# Substitutions in an antibody Fv against a cystatin domain protein

The target is a cystatin domain protein from unclassified Limnohabitans.

Target sequence: MGGAWAPADAFSPEVQEAARFAVQTFAVQNKARVLYKDVTQARQQVVAGLNFELQLQVTLDGTSRSVSATVWRQPDGSYRLRAWEWLD

Starting Fv, numbered sequentially along each chain: VH: DVQLVESGGGLVQPGGSRKLSCAASGFTFSDYQMHWVRQAPEMGLEWVAYIRAPEPPAYYGDTVKGRFTISRDNPKNTLFLQMTSLRSEDTAMYYCARDHADAGGIPEGFGYWGQGTSVTVSS VL: NIMLTQSPSSLAVSAGERVTMSCKSTQSVEERLFGLNILAWYQQKPGQSPKLLIYWASTRHSGVPDRFTGSGSGTDFTLTINSVQPEDLAVYYCHQDFEWFTFGGGTKLEIK

Computed backbone of the complex, before any changes:
């Protein structure tokens, strides 16, 4: 069981790297034209490593979309995309 | 050598229909997102339609929504634009254009264009 | 939708002169995670189809002469031709595909 979720700075290098990973991974896995627009909210949770829960604005095939992405940064520094949920 | 060749243009009456083709060669067609772009006489470029690779979805400019359909036949390396309910303002040179291949990559603009095919909508 | 405004609409210069032309967008076209502006420039010579010159605001497409330089970021972009040649007679279009796919109105370049 991990720690409590706490706010994270959307502009921090850590959140930006997690956002980059989430968008790239989703795009490759789905052969999708997805471009990052913004992180509108970020939270983090201490686990074995860190979980990031990110609310993102992206484009999908040119259309603005909102998404909640969960990214796990493992203790060794590698990333896993744990969830991608369209909010709109 | 990347090559795109449009065909199927010509004179058509208002309210009519026409299907344009774009024959592709020199690349793996099914890897590339494709567009139609048009240019009315002495006017600028207007984006018309987009189709994802290898398969739909497809999207349309506001001026053609509901009237035009973009499609692709990947085994035949051919892009199509089915036009219906044509109006005089659809008179233009129609180009097919190749977007970038990497679906997970950052768009690089339209690197290759065909020579165009002319559609004239006139009574 | 992101609209692109190009200026001037036309200009005429002598061969060898330096030319600048502007493209302004109503919203940022920057993909901030990679720091790339999703903005391209095309050249369309009389009677020809468009040809890609510049993408990502400042990267020359293969085979494009060094005299063509793109610059700018966010909402303000410039195409510069450092020493105009007679063969540069064309209309130049900017284009964004960050959100939807939009072209500017073009800048017509004539050589005196």
């Amino acid at each position: 069981m991990g720690g409590a979720w706490a706010p994270a700075d959307a502009f921090s290098p850590e959140v930006q790297e997690a956002a980059r990973f989430a968008v790239q991974t989703f795009a490759v896995q789905n052969k999708a034209r997805v471009l990052y627009k913004d992180v509108t909210q970020a939270r983090q949770q201490v686990v074995a490593g860190l979980n990031f829960e990110l609310q993102l604005q992206v484009t999908l095939d040119g259309t603005s979309r909102s998404v909640s992405a969960t990214v796990w940064r493992q203790p060794d520094g590698s990333y896993r995309l744990r969830a991608w949920e369209w909010l709109d | 050598d990347v090559q795109l060749v449009e065909s199927g243009g010509g004179l058509v009456q208002p309210g009519g229909s026409r299907k344009l083709s774009c024959a592709a060669s020199g690349f793996t067609f099914s890897d590339y997102q494709m567009h139609w772009v048009r240019q009315a006489p002495e006017m600028g470029l207007e984006w018309v339609a987009y189709i994802r690779a290898p398969e739909p979805p497809a999207y349309y400019g506001d001026t053609v929504k509901g009237r035009f359909t973009i499609s692709r036949d990947n085994p035949k390396n051919t892009l199509f634009l089915q036009m219906t309910s044509l109006r005089s303002e659809d008179t233009a040179m129609y180009y097919c254009a190749r977007d970038h291949a990497d679906a997970g990559g950052i768009p690089e603009g339209f690197g290759y264009w065909g020579q165009g095919t002319s559609v004239t909508v006139s009574s | 939708n992101i609209m692109l405004t190009q200026s001037p609409s036309s200009l005429a210069v002598s061969a060898g002169e330096r030319v600048t032309m502007s493209c302004k967008s109503t919203q940022s076209v920057e993909e901030r995670l990679f720091g790339l502006n999703i903005l391209a420039w095309y050249q369309q010579k009389p009677g020809q189809s468009p040809k890609l010159l510049i993408y990502w605001a400042s990267t020359r497409h293969s085979g494009v002469p060094d005299r063509f330089t793109g610059s700018g970021s966010g909402t303000d972009f410039t195409l510069t031709i450092n020493s105009v040649q007679p063969e540069d007679l064309a209309v130049y279009y900017c284009h964004q595909d960050f959100e939807w796919f939009t072209f500017g109105g073009g800048t017509k370049l004539e050589i005196k």

All structures and binding effects here are computational predictions, with no experimental measurements behind them.

## VL F34->Y

Q: VL F34, in CDR-L1, packs against the target's helical R20 and Q24. What happens when the ring gains a hydroxyl?

A: The variant ranks better and becomes the parent, the design on which further substitutions are made. Tyrosine still packs on target R20, though less on Q24. Its hydroxyl may suit these polar surroundings, but no new contact explains the gain.

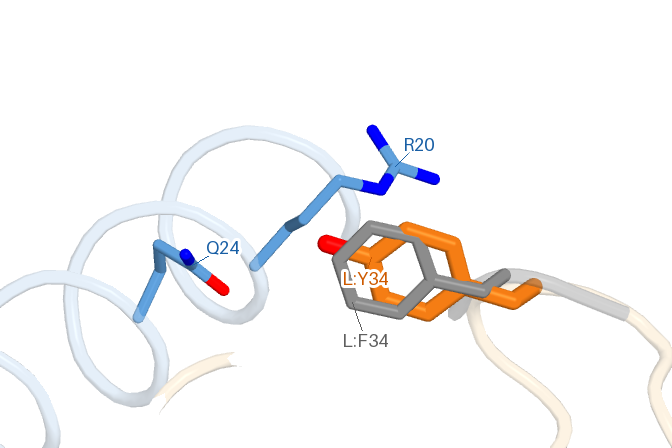
VL F34->Y beside target R20 and Q24, with the old side chain gray, the new one orange and target residues blue. The close-ups each come from a single predicted structure, whose polar contacts are dashed; the text counts only contacts that most of the models share.

## VH D99->E

Q: VH D99, in CDR-H3, forms a salt bridge with the target's loop residue R33. Does a longer acid serve as well?

A: The modelled interface deteriorates sharply. Glutamate keeps the salt bridge, but target R33 loses its hydrogen bond with VH Q33 and its packing with VH Y50. The extra length probably disturbs the fit around this arginine.

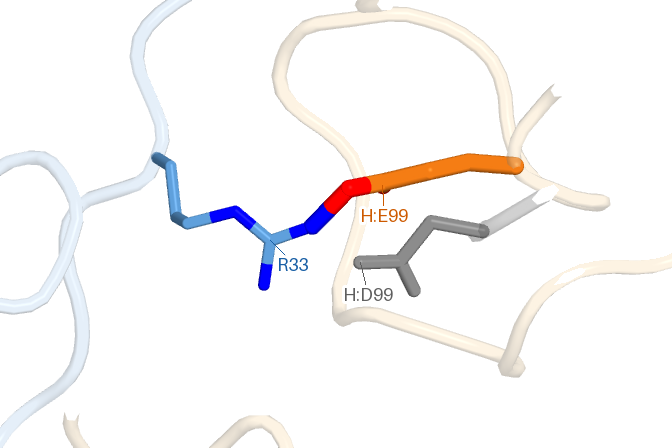
VH D99->E with target R33.

## VH P54->D

Q: VH P54, in CDR-H2, only grazes target K31. What does an acid do here?

A: The ranking is essentially unchanged, so the parent stays. Aspartate packs on the lysine and forms a salt bridge with it. Pairing charges at the edge of a site may barely repay the cost of displacing water.

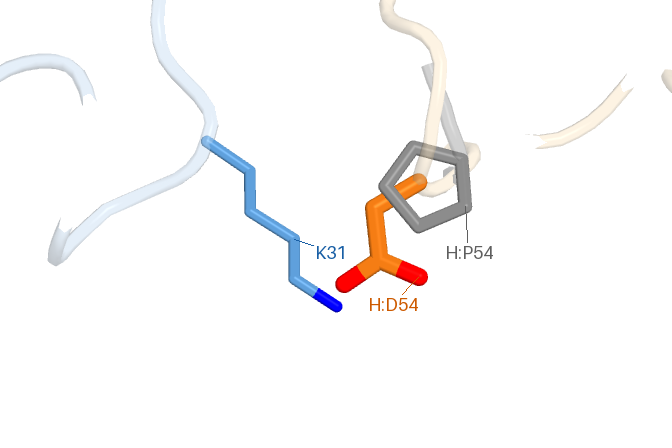
VH P54->D with target K31.

## VH H100->D

Q: VH H100, in CDR-H3, has no steady contact with the target. Does replacing it with aspartate matter?

A: This variant ranks far worse. Aspartate makes no steady contact either, but VH Q33, R52 and A103 lose contacts with the target's K31 to R33 loop. The effect seems indirect, perhaps because histidine supports the shape of CDR-H3.

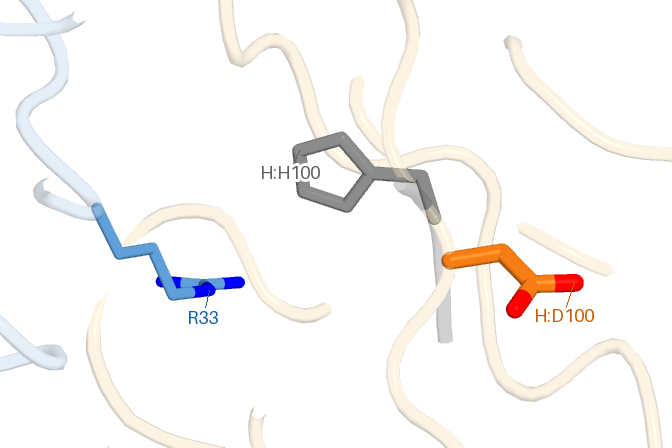
VH H100->D with target R33.

## VH Y50->W, R52->L and D99->T

Q: In CDR-H2, VH Y50 packs on target R33 and D61 and hydrogen-bonds to D61, while VH R52 packs on A32 and forms a salt bridge with D61. VH D99 pairs with target R33. What follows from replacing all three?

A: The variant ranks far worse, and its position on the target cannot be predicted with confidence. Removing the charged partners of R33 and D61 while enlarging the ring is a plausible cause, though no single substitution can be blamed.

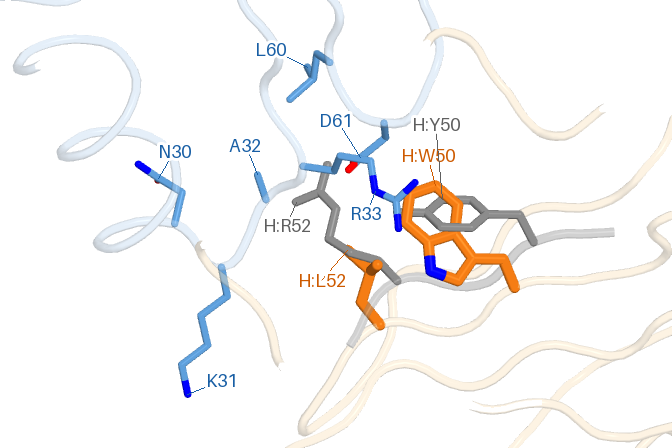
VH R52->L and Y50->W with target N30, K31, A32, R33, L60 and D61.

## VH Y50->I

Q: Can isoleucine alone stand in for VH Y50 against target R33 and D61?

A: The modelled interface deteriorates greatly. Isoleucine hardly reaches R33 and loses D61. Tyrosine's flat ring and hydroxyl probably serve both charged residues in a way that a short, branched hydrocarbon cannot.

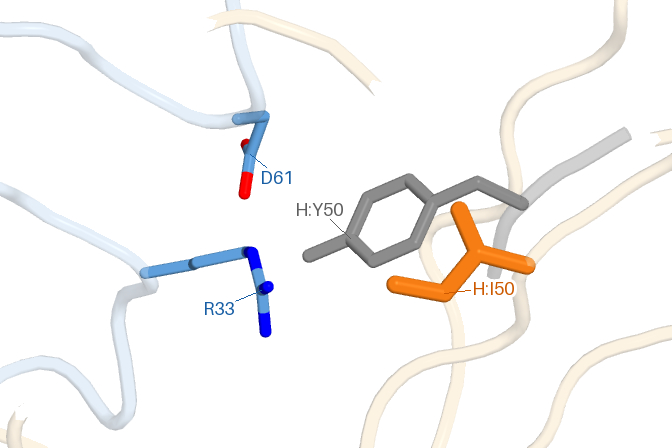
VH Y50->I with target R33 and D61.

## VL F101->K

Q: VL F101, in CDR-L3, packs on target R33. How does lysine fare?

A: It ranks far worse. Lysine gives up that packing and merely brushes target D61, and VH Y50 also loses its packing on R33. An aromatic face likely suits the arginine better than another positive charge does.

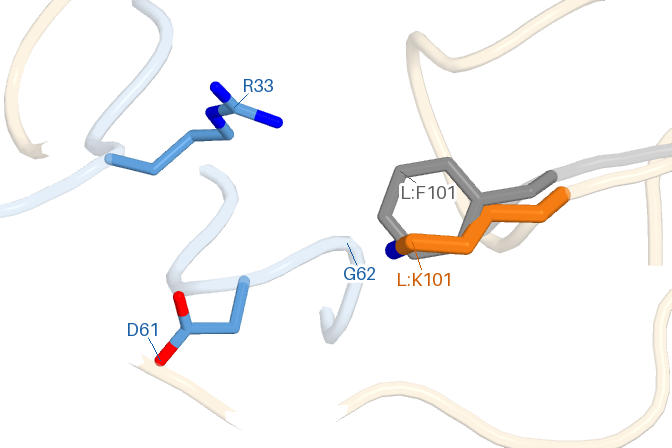
VL F101->K with target R33, D61 and G62.

## VH Y50->F, VH G104->Q and VL F101->Y

Q: VH Y50 contacts target R33 and D61, VH G104 in CDR-H3 skims Q24, A27 and V28, and VL F101 packs on R33. What if the first loses a hydroxyl, the second gains a side chain and the third gains a hydroxyl?

A: The combination ranks worse. VH F50 packs on target D61 without the hydrogen bond, neither ring packs on R33, and VH Q104 remains marginal. Weaker enclosure of R33 may be responsible, but the effects cannot be separated.

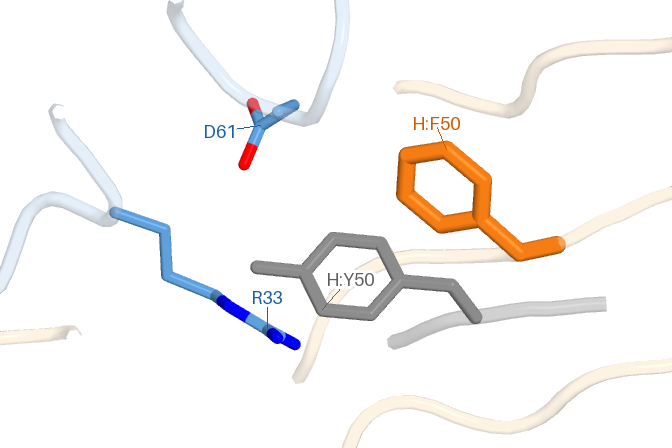
VH Y50->F with target R33 and D61.

## VL L33->F, D97->E and W100->G

Q: VL L33, in CDR-L1, packs on target Q16, A19, R20 and Y36, and its backbone hydrogen-bonds to R20. In CDR-L3, VL D97 forms a salt bridge with target R33, and VL W100 packs on G62 and bonds to it backbone to backbone. How do these substitutions fare together?

A: The modelled interface improves, and all three pass into the new parent. VL F33 packs on target A19, R20 and Y36, VL E97 keeps the salt bridge, and VL G100 keeps the backbone bond, which needs no side chain. Phenylalanine may fit the patch between helix and strand well, but the credit belongs to the set.

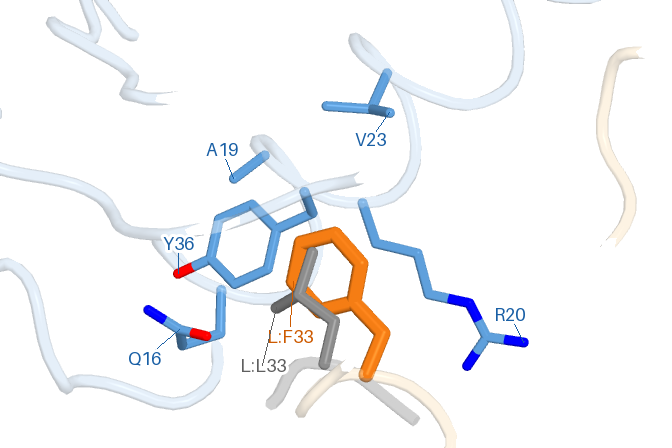
VL L33->F with target Q16, A19, R20, V23 and Y36.

## VH A53->S

Q: VH A53, in CDR-H2, makes only glancing contact with target K31. Does adding a hydroxyl matter?

A: The variant ranks level with the parent and is not kept. Serine is just as peripheral, and its hydroxyl finds no partner on the target.

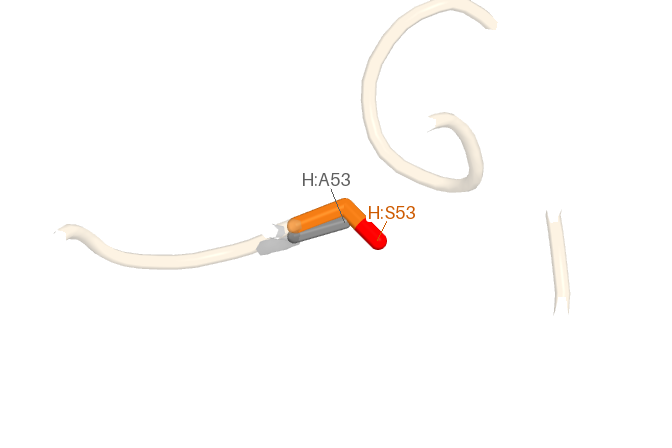
VH A53->S, with no target residue close enough to be drawn.

## VL E99->T

Q: VL E99, in CDR-L3, forms a salt bridge with target K37 and packs on T59, both in strands. What does threonine do here?

A: The modelled interface deteriorates. Threonine makes only faint contact with target K37, T59, G62 and S64. It probably lacks both the reach and the charge needed to engage the lysine.

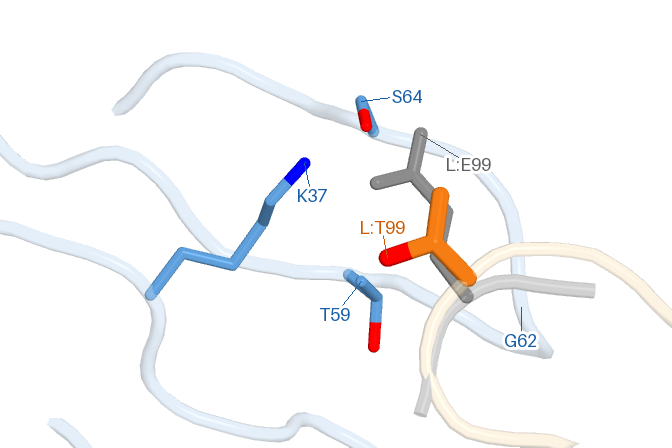
VL E99->T with target K37, T59, G62 and S64.

## VH Y50->L, VL F33->H and VL F101->Y

Q: VH Y50 contacts target R33 and D61, VL F33 packs on A19, R20 and Y36, and VL F101 packs on R33 and G62. What comes of replacing these three rings?

A: The result ranks worse. VL H33 hydrogen-bonds to target Q24 and the R20 backbone but leaves A19 and Y36, and VL Y101 bonds to the D61 backbone but leaves R33. VH L50 scarcely reaches D61, and VL E97 loses its salt bridge. The new hydrogen bonds apparently do not offset these combined losses.

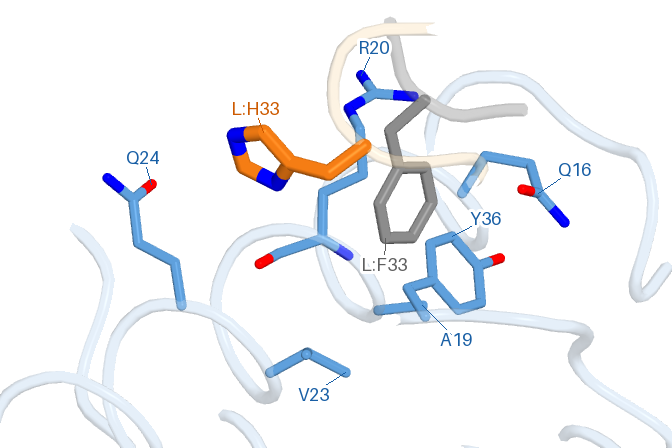
VL F33->H with target Q16, A19, R20, V23, Q24 and Y36.

## VL Y34->W, E97->D and G100->L

Q: VL Y34 now lies lightly against target R20 and Q24, VL E97 pairs with R33, and VL G100 bonds to the G62 backbone. What happens with a larger ring, a shorter acid and an added side chain?

A: The variant ranks far worse. VL W34 packs on target Q24, and both the salt bridge and the backbone bond survive. The contacts do not explain the drop, and any of the three substitutions could contribute.

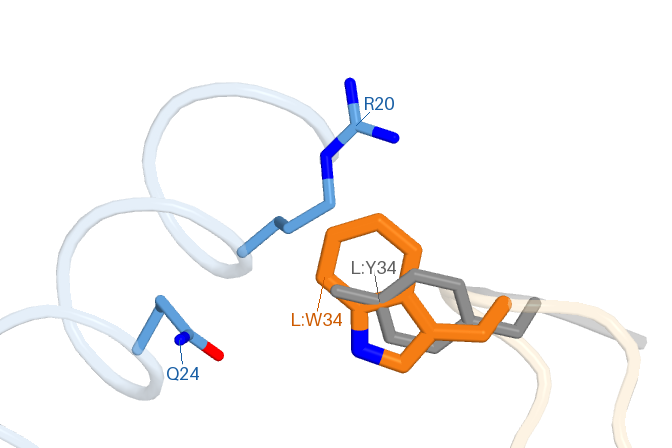
VL Y34->W with target R20 and Q24.

## VH Y59->N

Q: VH Y59, in CDR-H2, packs on target D61. How does a small amide compare?

A: The modelled interface improves, and this variant becomes the parent. Asparagine hydrogen-bonds to the target's D61 backbone and to T63. A short polar side chain seems to match this turn better than a broad ring.

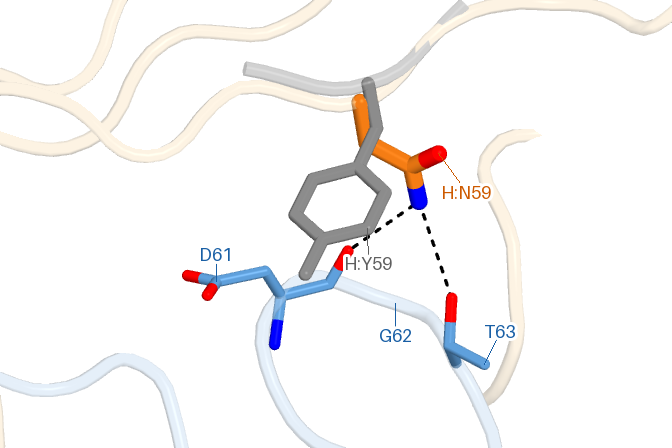
VH Y59->N with target D61, G62 and T63.

## VH D99->R, H100->F and G105->A

Q: In CDR-H3, VH D99 pairs with target R33, VH H100 now just brushes it, and VH G105 grazes L35. What follows from a charge reversal and two more hydrophobic residues?

A: The modelled interface deteriorates severely. VH R99 puts a positive charge against target R33, which loses its contacts with VH Q33 and Y50. VH F100 and A105 make little or no contact. Repulsion is a likely cause, although the other substitutions may also distort the loop.

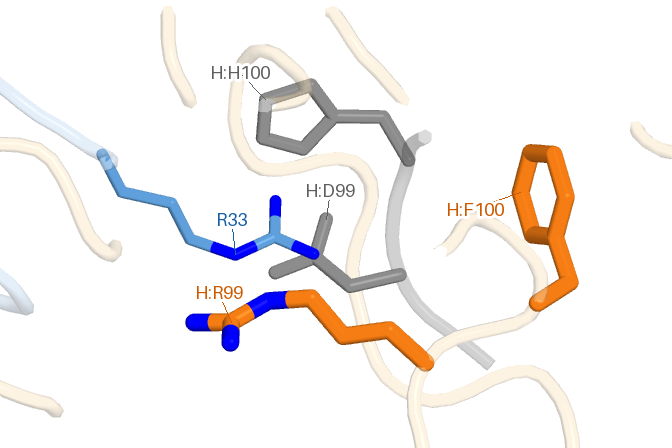
VH D99->R and H100->F with target R33.

## VH A103->Q

Q: VH A103, in CDR-H3, packs on target K31. What does a longer side chain change?

A: The ranking holds about steady, and alanine stays. Glutamine extends the packing to target A32 and R33 but adds no hydrogen bond. The wider contact may only offset the cost of restraining a flexible side chain.

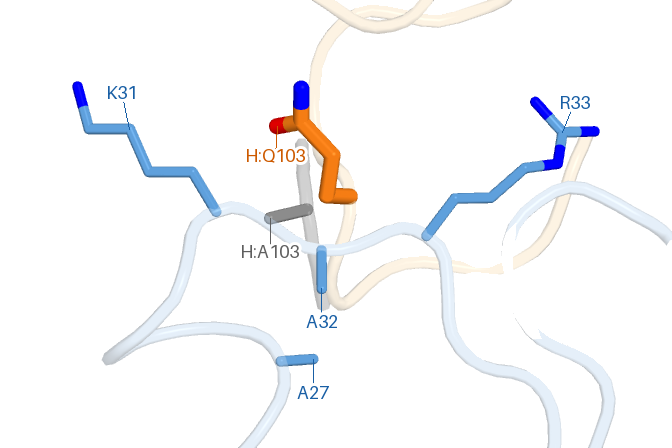
VH A103->Q with target A27, K31, A32 and R33.

## VH R52->H, VH N59->H and VL E99->W

Q: VH R52 packs on target A32 and pairs with D61, VH N59 bonds to the D61 backbone and T63, and VL E99 pairs with K37 and packs on T59. Can rings take over these roles?

A: This variant ranks far worse. Both histidines hydrogen-bond to target D61, and tryptophan packs on K37 and T59, but the salt bridges to D61 and K37 disappear, as does the bond to T63. The lost charge pairing probably matters, though no substitution is isolated.

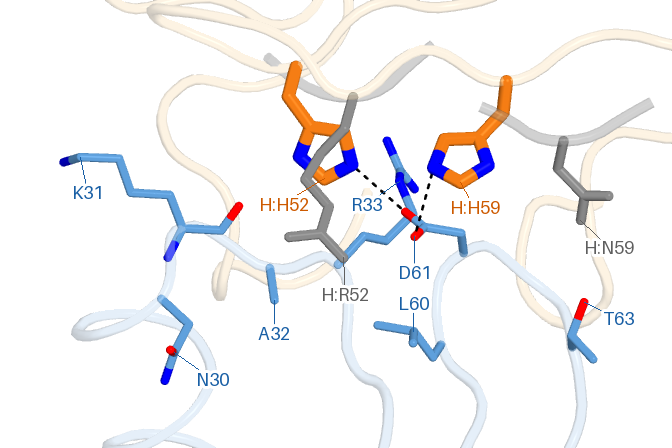
VH R52->H and N59->H with target N30, K31, A32, R33, L60, D61 and T63.

## VH P107->Y

Q: VH P107, in CDR-H3, packs on the target's strand residue L35. How does tyrosine compare?

A: It ranks worse, despite packing on both target R33 and L35. The contacts give no clear reason, but proline may hold the loop in a useful shape.

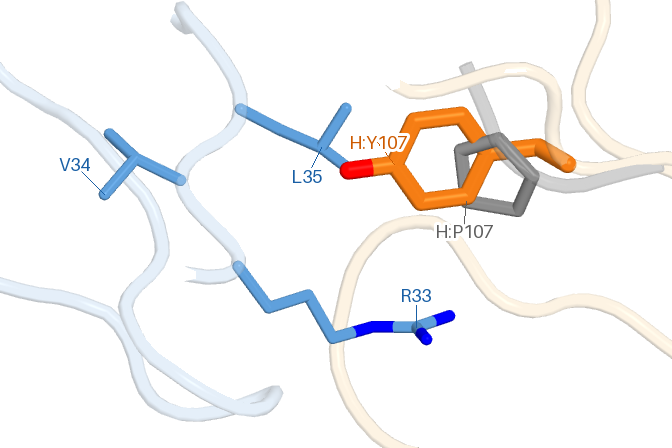
VH P107->Y with target R33, V34 and L35.

## What this target wants from a binder

The best design carries VH Y59->N and VL L33->F, F34->Y, D97->E and W100->G. It ranks far better than the start, and its interface is predicted with confidence.

Final Fv: VH: DVQLVESGGGLVQPGGSRKLSCAASGFTFSDYQMHWVRQAPEMGLEWVAYIRAPEPPANYGDTVKGRFTISRDNPKNTLFLQMTSLRSEDTAMYYCARDHADAGGIPEGFGYWGQGTSVTVSS VL: NIMLTQSPSSLAVSAGERVTMSCKSTQSVEERFYGLNILAWYQQKPGQSPKLLIYWASTRHSGVPDRFTGSGSGTDFTLTINSVQPEDLAVYYCHQEFEGFTFGGGTKLEIK

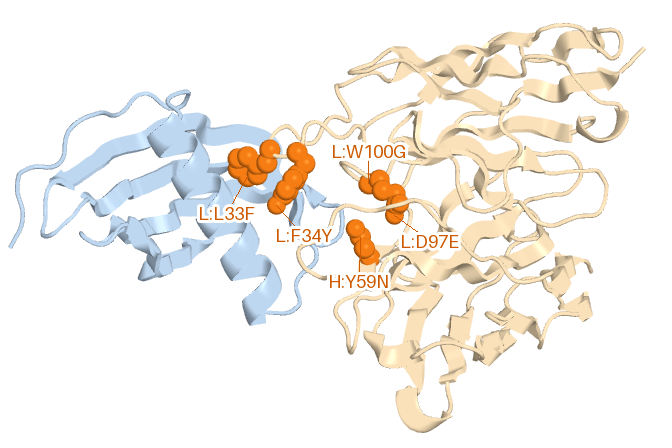
The final complex, with the target pale blue, the binder pale orange and side chains that differ from the start as orange spheres.

The predictions favor enclosing target R33 with acids at VH D99 and VL E97, rings at VH Y50 and VL F101, and a hydrogen bond from VH Q33. Around target D61 to T63, they favor the hydroxyl of VH Y50, the positive charge of VH R52, a small amide at VH N59 and a backbone bond from VL G100.

Target K37 is best served in these models by the long acid VL E99. The patch around target A19, R20 and Y36 accommodates hydrophobic VL F33, with tyrosine preferred to phenylalanine next door at VL 34.

The predictions argue against lengthening VH D99, placing positive charge beside target R33, stripping the rings from around it, or replacing VH H100 with aspartate or VH P107 with tyrosine. Extra contacts from VH 54 and 103, near target K31, bring no clear predicted benefit.